# Reshaping a nanobody against a clostridial GCN5 N-acetyltransferase

A surface that mixes charged and oily side chains poses a double problem. Polar groups need partners to replace the water they lose, while hydrocarbon needs a close fit. The site considered here, on the N-acetyltransferase GCN5 from Clostridia, offered that mixture across strands, loops and a little helix. All structures and outcomes below are model predictions, plausible but not verified by measurement.

Target sequence: MEEIRDIKVILKTSDITRVLAESVYNPTQERLMSRVDEYTNNTNVAAFGYIVDGSICGVIVLDTAQKEKIIILDIAVSKSSQHLGIGSKLINYVLVCLKPSIILAETDDDAVGFYRKYGFEINNLGEKYPNIKRYECKYVNNM

Starting nanobody: DVQLVESGGGLVQPGGSLRLSCAASESIFRSYLLAWYRQGPGEQRELVAVIFSSDLIFYADSVKGRFTISRDNAKNMVYLLMSNLRPEDTAVYYCNRGDAEPWGQGTQVTVSS

Modelled complex:
């Protein structure tokens, strides 16, 4: 059985942090736990999990401070479940259930292909530091 | 109106067991999830266990295998069965609909030899 659930309350459990660690964004355990603490304590942060047979296989973390403009703070899919479209299904959930006008993400060369394939507009933000290219990814929800 | 009442706490020796109960109003009981939290001396309140409306259950890592959350839909009751209790489990225990008002007064659990 597959479902998407609000998992904000369990963000600090190993069930969730193991999946978030599959994101290469902040590979150290210390930085991951610090970031999860920040997410947990911020009332404007929402988090949803993709669940298959009681197991968390994907996680999306969102800044919802502006209802019409949602920012993806993290998106991760467990290694064993990659290539099953779970990332896209999580974004579909945001569009259908939260109904923002715009979804934004900022990312790097490693992840920008996912956003492009989904249909985000990609804007090159240049290099803030040598060899570190950043991209703004924008999806306009046309209903 | 009383919306949440926790009970069942007490003094217990290490290795002992306790069963906590939470009587919830109908509206709180029908929430997306119900959870147990605890707050130890000088500590922040932390999640212990969660039961979702779908009956999906998750536990904090520190209590996995020792604690069991359950509910009785007919009585609007949530339970926490605590086994193999340790001194670090000493805390005030609260049930809640997901770190949101209202909070009950909680029930004290003290694990001491």

Residues are numbered sequentially along each chain, without an antibody numbering scheme. The starting nanobody had no reliable predicted pose and served as the initial running best. Every substitution was made in the binder.

## Design 1: Val50 to Trp, Phe58 to Met, Tyr59 to Asn

Val50 to Trp, Phe58 to Met and Tyr59 to Asn made for a worse predicted binder. They added bulk at one CDR2 position and removed aromatic rings from two others. Neither parent nor variant docked convincingly, so contacts could not explain the loss.

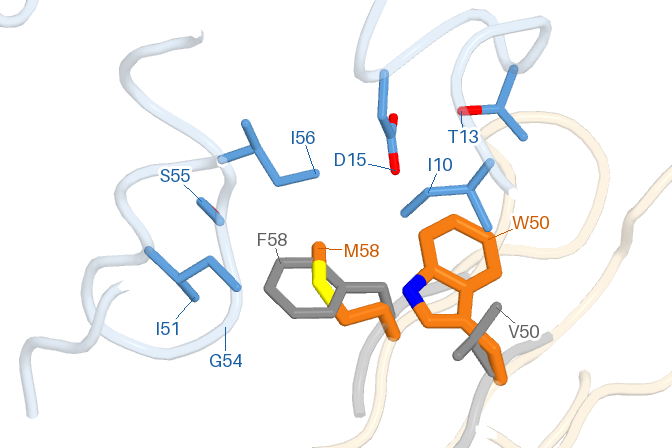
Phe58 to Met and Val50 to Trp near target Ile10, Asp15 and Ile56, with the old binder overlaid on the new pose (old side chains gray, new orange, target residues blue). The close-ups each come from a single predicted structure, whose polar contacts are dashed; only those that persist from model to model count as bonds in the text.

## Design 2: Phe58 to Ser

Under Phe58 to Ser, predicted binding was worse. The pose remained uncertain, but this lone CDR2 substitution suggested that a large hydrophobic ring offered something a small hydroxyl side chain could not.

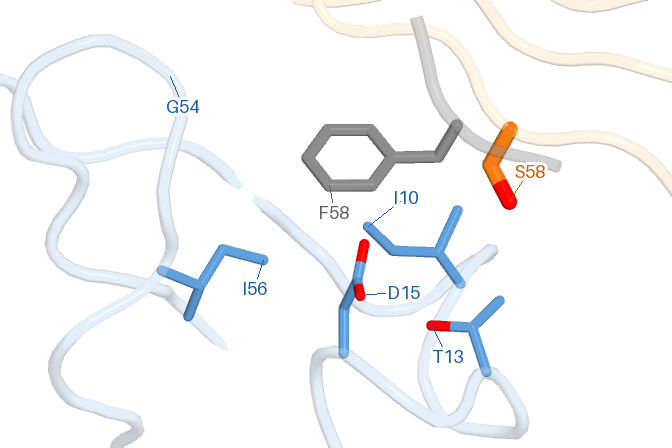
Phe58 to Ser with target Ile10, Asp15 and Ile56.

## Design 3: Tyr32 to Glu, Phe58 to Lys, Gly98 to Phe

For Tyr32 to Glu, Phe58 to Lys and Gly98 to Phe, the computed affinity declined. Charges replaced rings in CDR1 and CDR2, and CDR3 lost a flexible glycine. No dependable pose emerged to separate their effects.

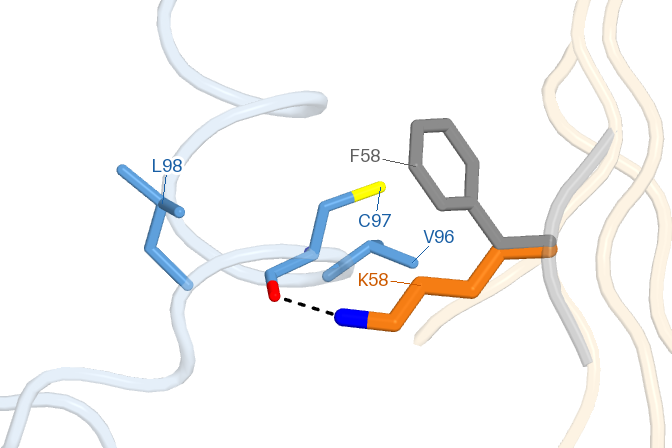
Phe58 to Lys near target Val96, Cys97 and Leu98, with the old binder overlaid on the new pose.

## Design 4: Tyr32 to Phe, Ser54 to Phe, Tyr59 to Glu

Tyr32 to Phe, Ser54 to Phe and Tyr59 to Glu were expected to lower affinity for the target. Each removed a hydroxyl from CDR1 or CDR2, but without a credible pose the loss could not be traced to hydrogen bonds.

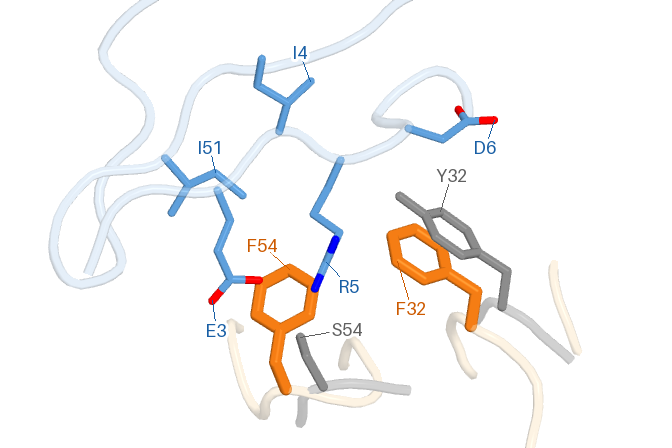
Tyr32 to Phe and Ser54 to Phe with target Glu3, Arg5 and Asp6.

## Design 5: Tyr32 to Lys, Ser54 to Thr, Phe58 to Leu

The predicted verdict on Tyr32 to Lys, Ser54 to Thr and Phe58 to Leu was reduced binding. CDR1 gained a positive charge, while the milder CDR2 substitutions kept a hydroxyl and a hydrophobic side chain. The interface stayed unresolved.

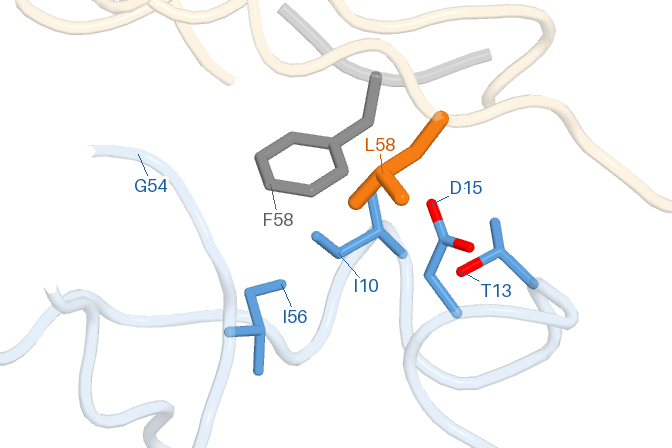
Phe58 to Leu with target Ile10, Asp15 and Ile56.

## Design 6: Tyr32 to Asn, Leu33 to Phe, Phe52 to Asp

Against the target, Tyr32 to Asn, Leu33 to Phe and Phe52 to Asp made for a weaker binder in the model. An aromatic ring effectively moved one step along CDR1, and CDR2 traded a ring for an acid. No trustworthy contacts showed which mattered.

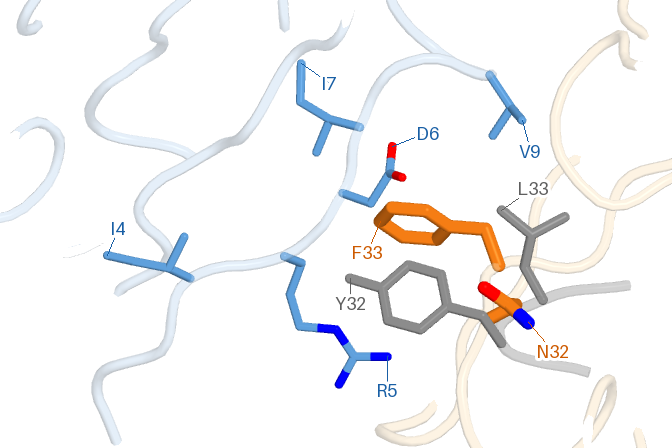
Leu33 to Phe and Tyr32 to Asn with target Arg5, Asp6 and Ile7.

## Design 7: Phe52 to Leu, Phe58 to Tyr, Tyr59 to Glu

Under Phe52 to Leu, Phe58 to Tyr and Tyr59 to Glu, modelled binding was worse. This CDR2 combination fell short despite retaining a ring at position 58, and its placement was too doubtful to show why.

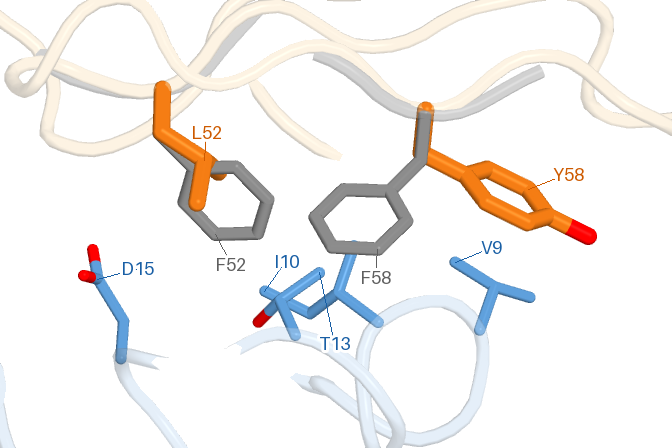
Phe58 to Tyr and Phe52 to Leu near target Val9, Ile10 and Asp15, with the old binder overlaid on the new pose.

## Design 8: Tyr32 to Phe, Ser54 to Ile, Gly98 to Val

With Tyr32 to Phe, Ser54 to Ile and Gly98 to Val, predicted affinity declined. All three CDRs became more hydrophobic, yet no clear pose appeared. In general, added hydrocarbon helps only where it finds a matching surface.

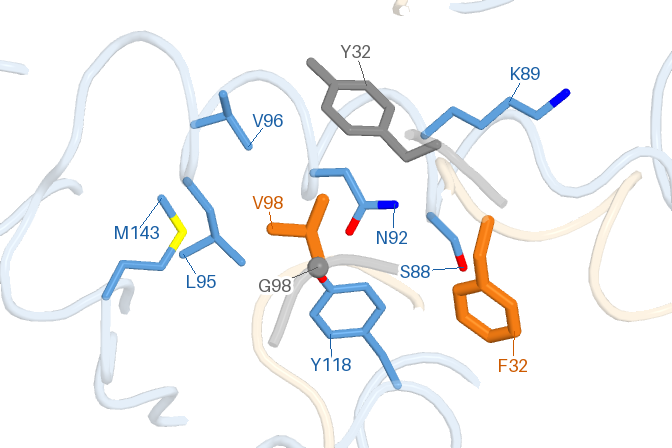
Tyr32 to Phe and Gly98 to Val near target Lys89, Asn92 and Val96, with the old binder overlaid on the new pose.

## Design 9: Tyr32 to Thr, Phe52 to Leu, Tyr59 to Phe

Tyr32 to Thr, Phe52 to Leu and Tyr59 to Phe were expected to weaken binding. All three trimmed side chains in CDR1 or CDR2 without altering charge. The docking remained ambiguous.

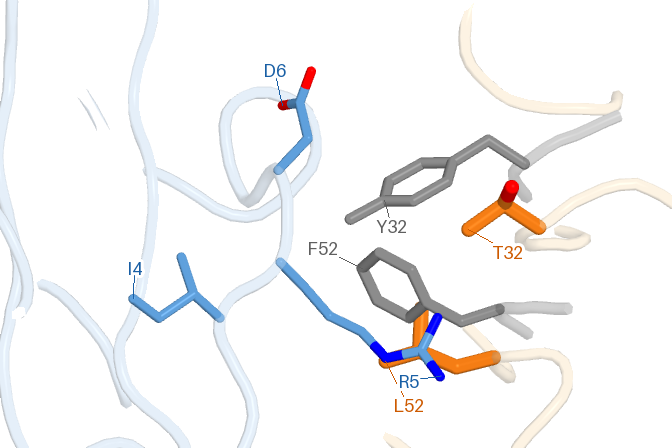
Tyr32 to Thr and Phe52 to Leu with target Ile4, Arg5 and Asp6.

## Design 10: Val50 to Trp, Ser54 to Asp, Leu56 to His

The model's verdict on Val50 to Trp, Ser54 to Asp and Leu56 to His was reduced binding. CDR2 became bulkier and more polar, but offered no reliable contacts to interpret.

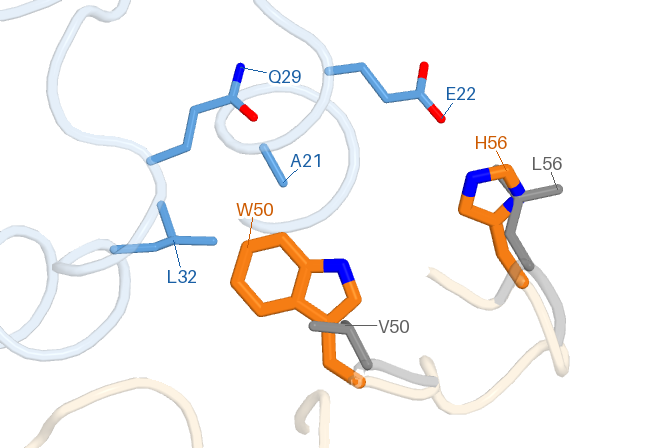
Val50 to Trp and Leu56 to His near target Glu22, Gln29 and Leu32, with the old binder overlaid on the new pose.

## Design 11: Tyr32 to Glu, Phe52 to Asn, Leu56 to Ile

Tyr32 to Glu, Phe52 to Asn and Leu56 to Ile made for a poorer predicted binder. An acid and an amide replaced two rings, and a hydrophobic side chain changed its branching. With the pose still unsettled, the starting nanobody remained the running best.

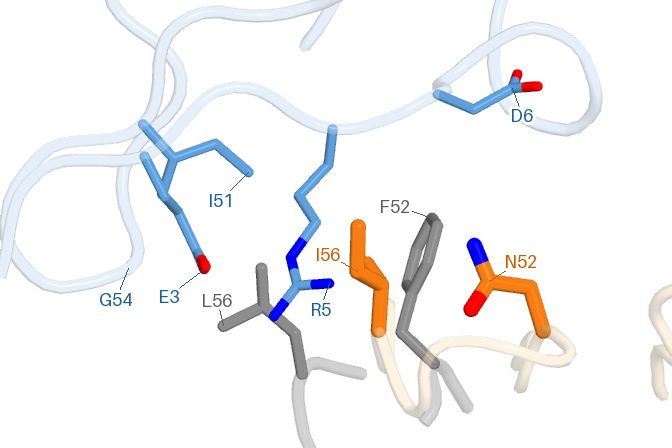
Leu56 to Ile and Phe52 to Asn with target Arg5, Ile51 and Gly54.

## Design 12: Tyr32 to Asp

Under Tyr32 to Asp, predicted binding was far better, and this design became the running best. A confident pose appeared, in which CDR1's Asp32 formed a salt bridge with Arg5 on a target strand.

Pairing a carboxylate with arginine's positive guanidinium probably anchored the complex. Glutamate had carried the same charge in designs 3 and 11 without this result. Its extra length may have fitted poorly, or the accompanying substitutions may have masked a benefit.

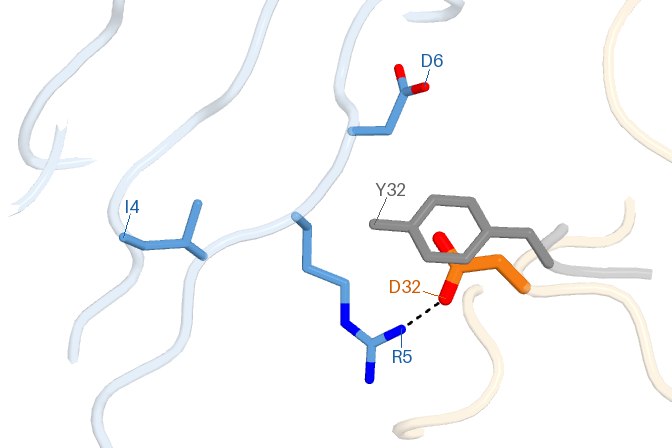
Tyr32 to Asp with target Ile4, Arg5 and Asp6.

## Design 13: Ser53 to Thr

For the Ser53 to Thr variant, computed affinity held about steady. Both CDR2 side chains carried a hydroxyl, and both residues hydrogen-bonded to target Arg5, so the extra methyl apparently added little. The running best kept its serine.

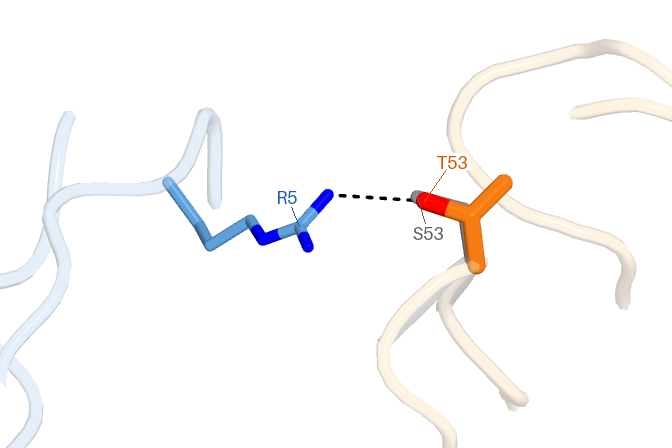
Ser53 to Thr with target Arg5.

## Design 14: Phe52 to Tyr, Ser53 to Thr, Asp55 to Gly

Phe52 to Tyr, Ser53 to Thr and Asp55 to Gly were expected to raise affinity, and all three joined Asp32 in the new running best. Like the phenylalanine before it, Tyr52 lay against target Arg5, but it also hydrogen-bonded to the backbone of target Asp6. Thr53 kept the bond to Arg5, and neither residue at position 55 made a lasting contact. Elsewhere, binder Lys64 lost a hydrogen bond to target Ser14.

Tyrosine's added hydroxyl was a plausible source of the gain, since Thr53 alone had changed little. However, Gly55 might have helped by relaxing CDR2 or removing a charge, and no design separated the two.

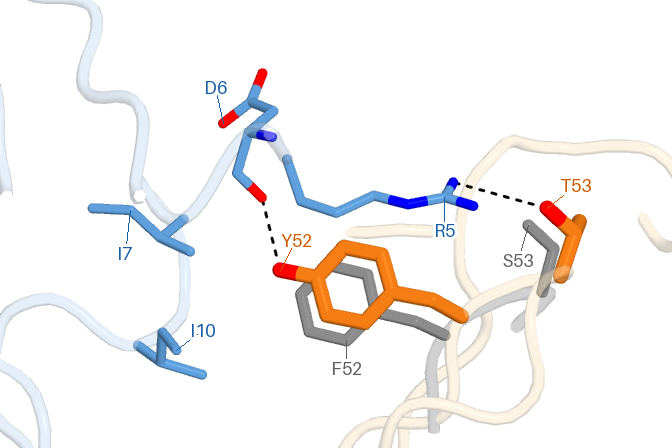
Phe52 to Tyr and Ser53 to Thr with target Arg5, Asp6 and Ile7.

## Design 15: Asp32 to Asn, Tyr52 to Ile, Leu56 to Asn

The predicted verdict on Asp32 to Asn, Tyr52 to Ile and Leu56 to Asn was greatly reduced binding, and the pose became unreliable. Asn32 lacked the charge for the Arg5 salt bridge. Ile52 had neither the ring that met Arg5 nor a hydroxyl for the Asp6 backbone. Polar Asn56 replaced a leucine that had nestled against target Ile51 and Gly54. Any of these could have contributed, and none was kept.

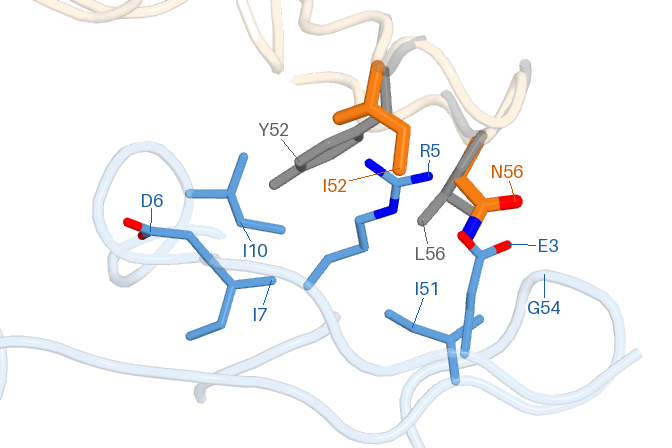
Leu56 to Asn and Tyr52 to Ile near target Arg5, Asp6, Ile51 and Gly54, with the variant overlaid on the earlier design's pose.

## Design 16: Glu101 to Asp

Glu101 to Asp made for an essentially unchanged binder in the model. Neither acid at this CDR3 position engaged the target consistently, which probably explained why shortening it mattered little. The running best retained Glu101.

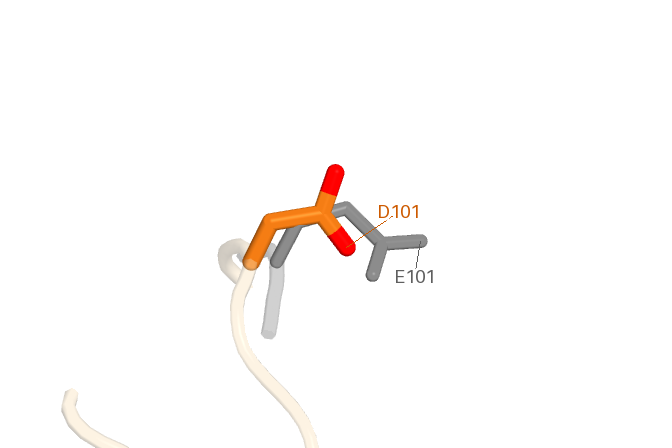
Glu101 to Asp, with no target residue close enough to be drawn.

## Design 17: Asp32 to Leu, Ser54 to Ile, Tyr59 to Val

Under Asp32 to Leu, Ser54 to Ile and Tyr59 to Val, predicted binding was far worse, and no dependable pose survived. Hydrocarbon side chains could replace neither Asp32's salt bridge nor binder Ser54's hydrogen bonds to target Glu3 and Arg5. Tyr59 had only grazed target Thr13, so the polar losses seemed the likelier cause, although their shares were unknown.

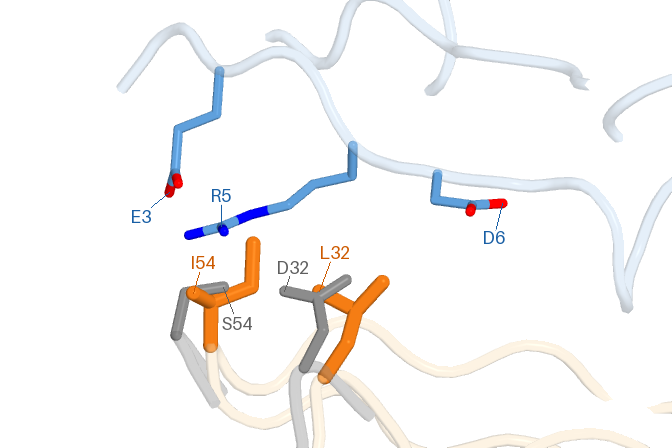
Ser54 to Ile and Asp32 to Leu with target Glu3, Arg5 and Asp6.

## What this target wants from a binder

Design 14 was the best overall, with a confident pose and far better predicted binding than the start. It carried Tyr32 to Asp, Phe52 to Tyr, Ser53 to Thr and Asp55 to Gly.

Final nanobody: DVQLVESGGGLVQPGGSLRLSCAASESIFRSDLLAWYRQGPGEQRELVAVIYTSGLIFYADSVKGRFTISRDNAKNMVYLLMSNLRPEDTAVYYCNRGDAEPWGQGTQVTVSS

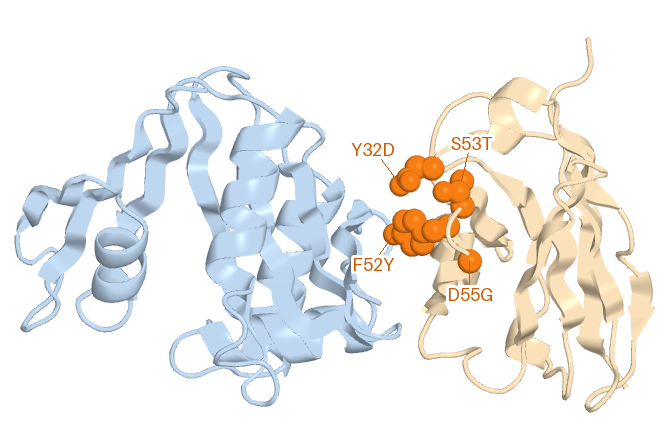
The whole final complex, with the target pale blue, the binder pale orange and side chains that differ from the start as orange spheres.

The predictions favored surrounding target Arg5 with complementary groups. Aspartate at binder position 32 had the strongest support. Beside it, the preferred design used tyrosine at 52 to cover Arg5 and reach the Asp6 backbone, serine or threonine at 53, and serine at 54 to bond with both Glu3 and Arg5.

Hydrophobic side chains suited the neighboring surface, where binder Leu56 met target Ile51 and Gly54, and binder Phe58 rested against target Ile10, Asp15 and Ile56. The framework also took part, though it was never varied: Leu47 touched target Ile10, Asp61 hydrogen-bonded to target Ser14, and Lys64 formed a salt bridge with target Asp15.

The predictions argued against shrinking Phe58 to serine and, on evidence from combined substitutions, against removing the charge at 32, the ring at 52, the hydroxyl at 54 or the hydrophobic side chain at 56. They favored keeping small polar partners around the arginine and larger nonpolar ones over the isoleucines.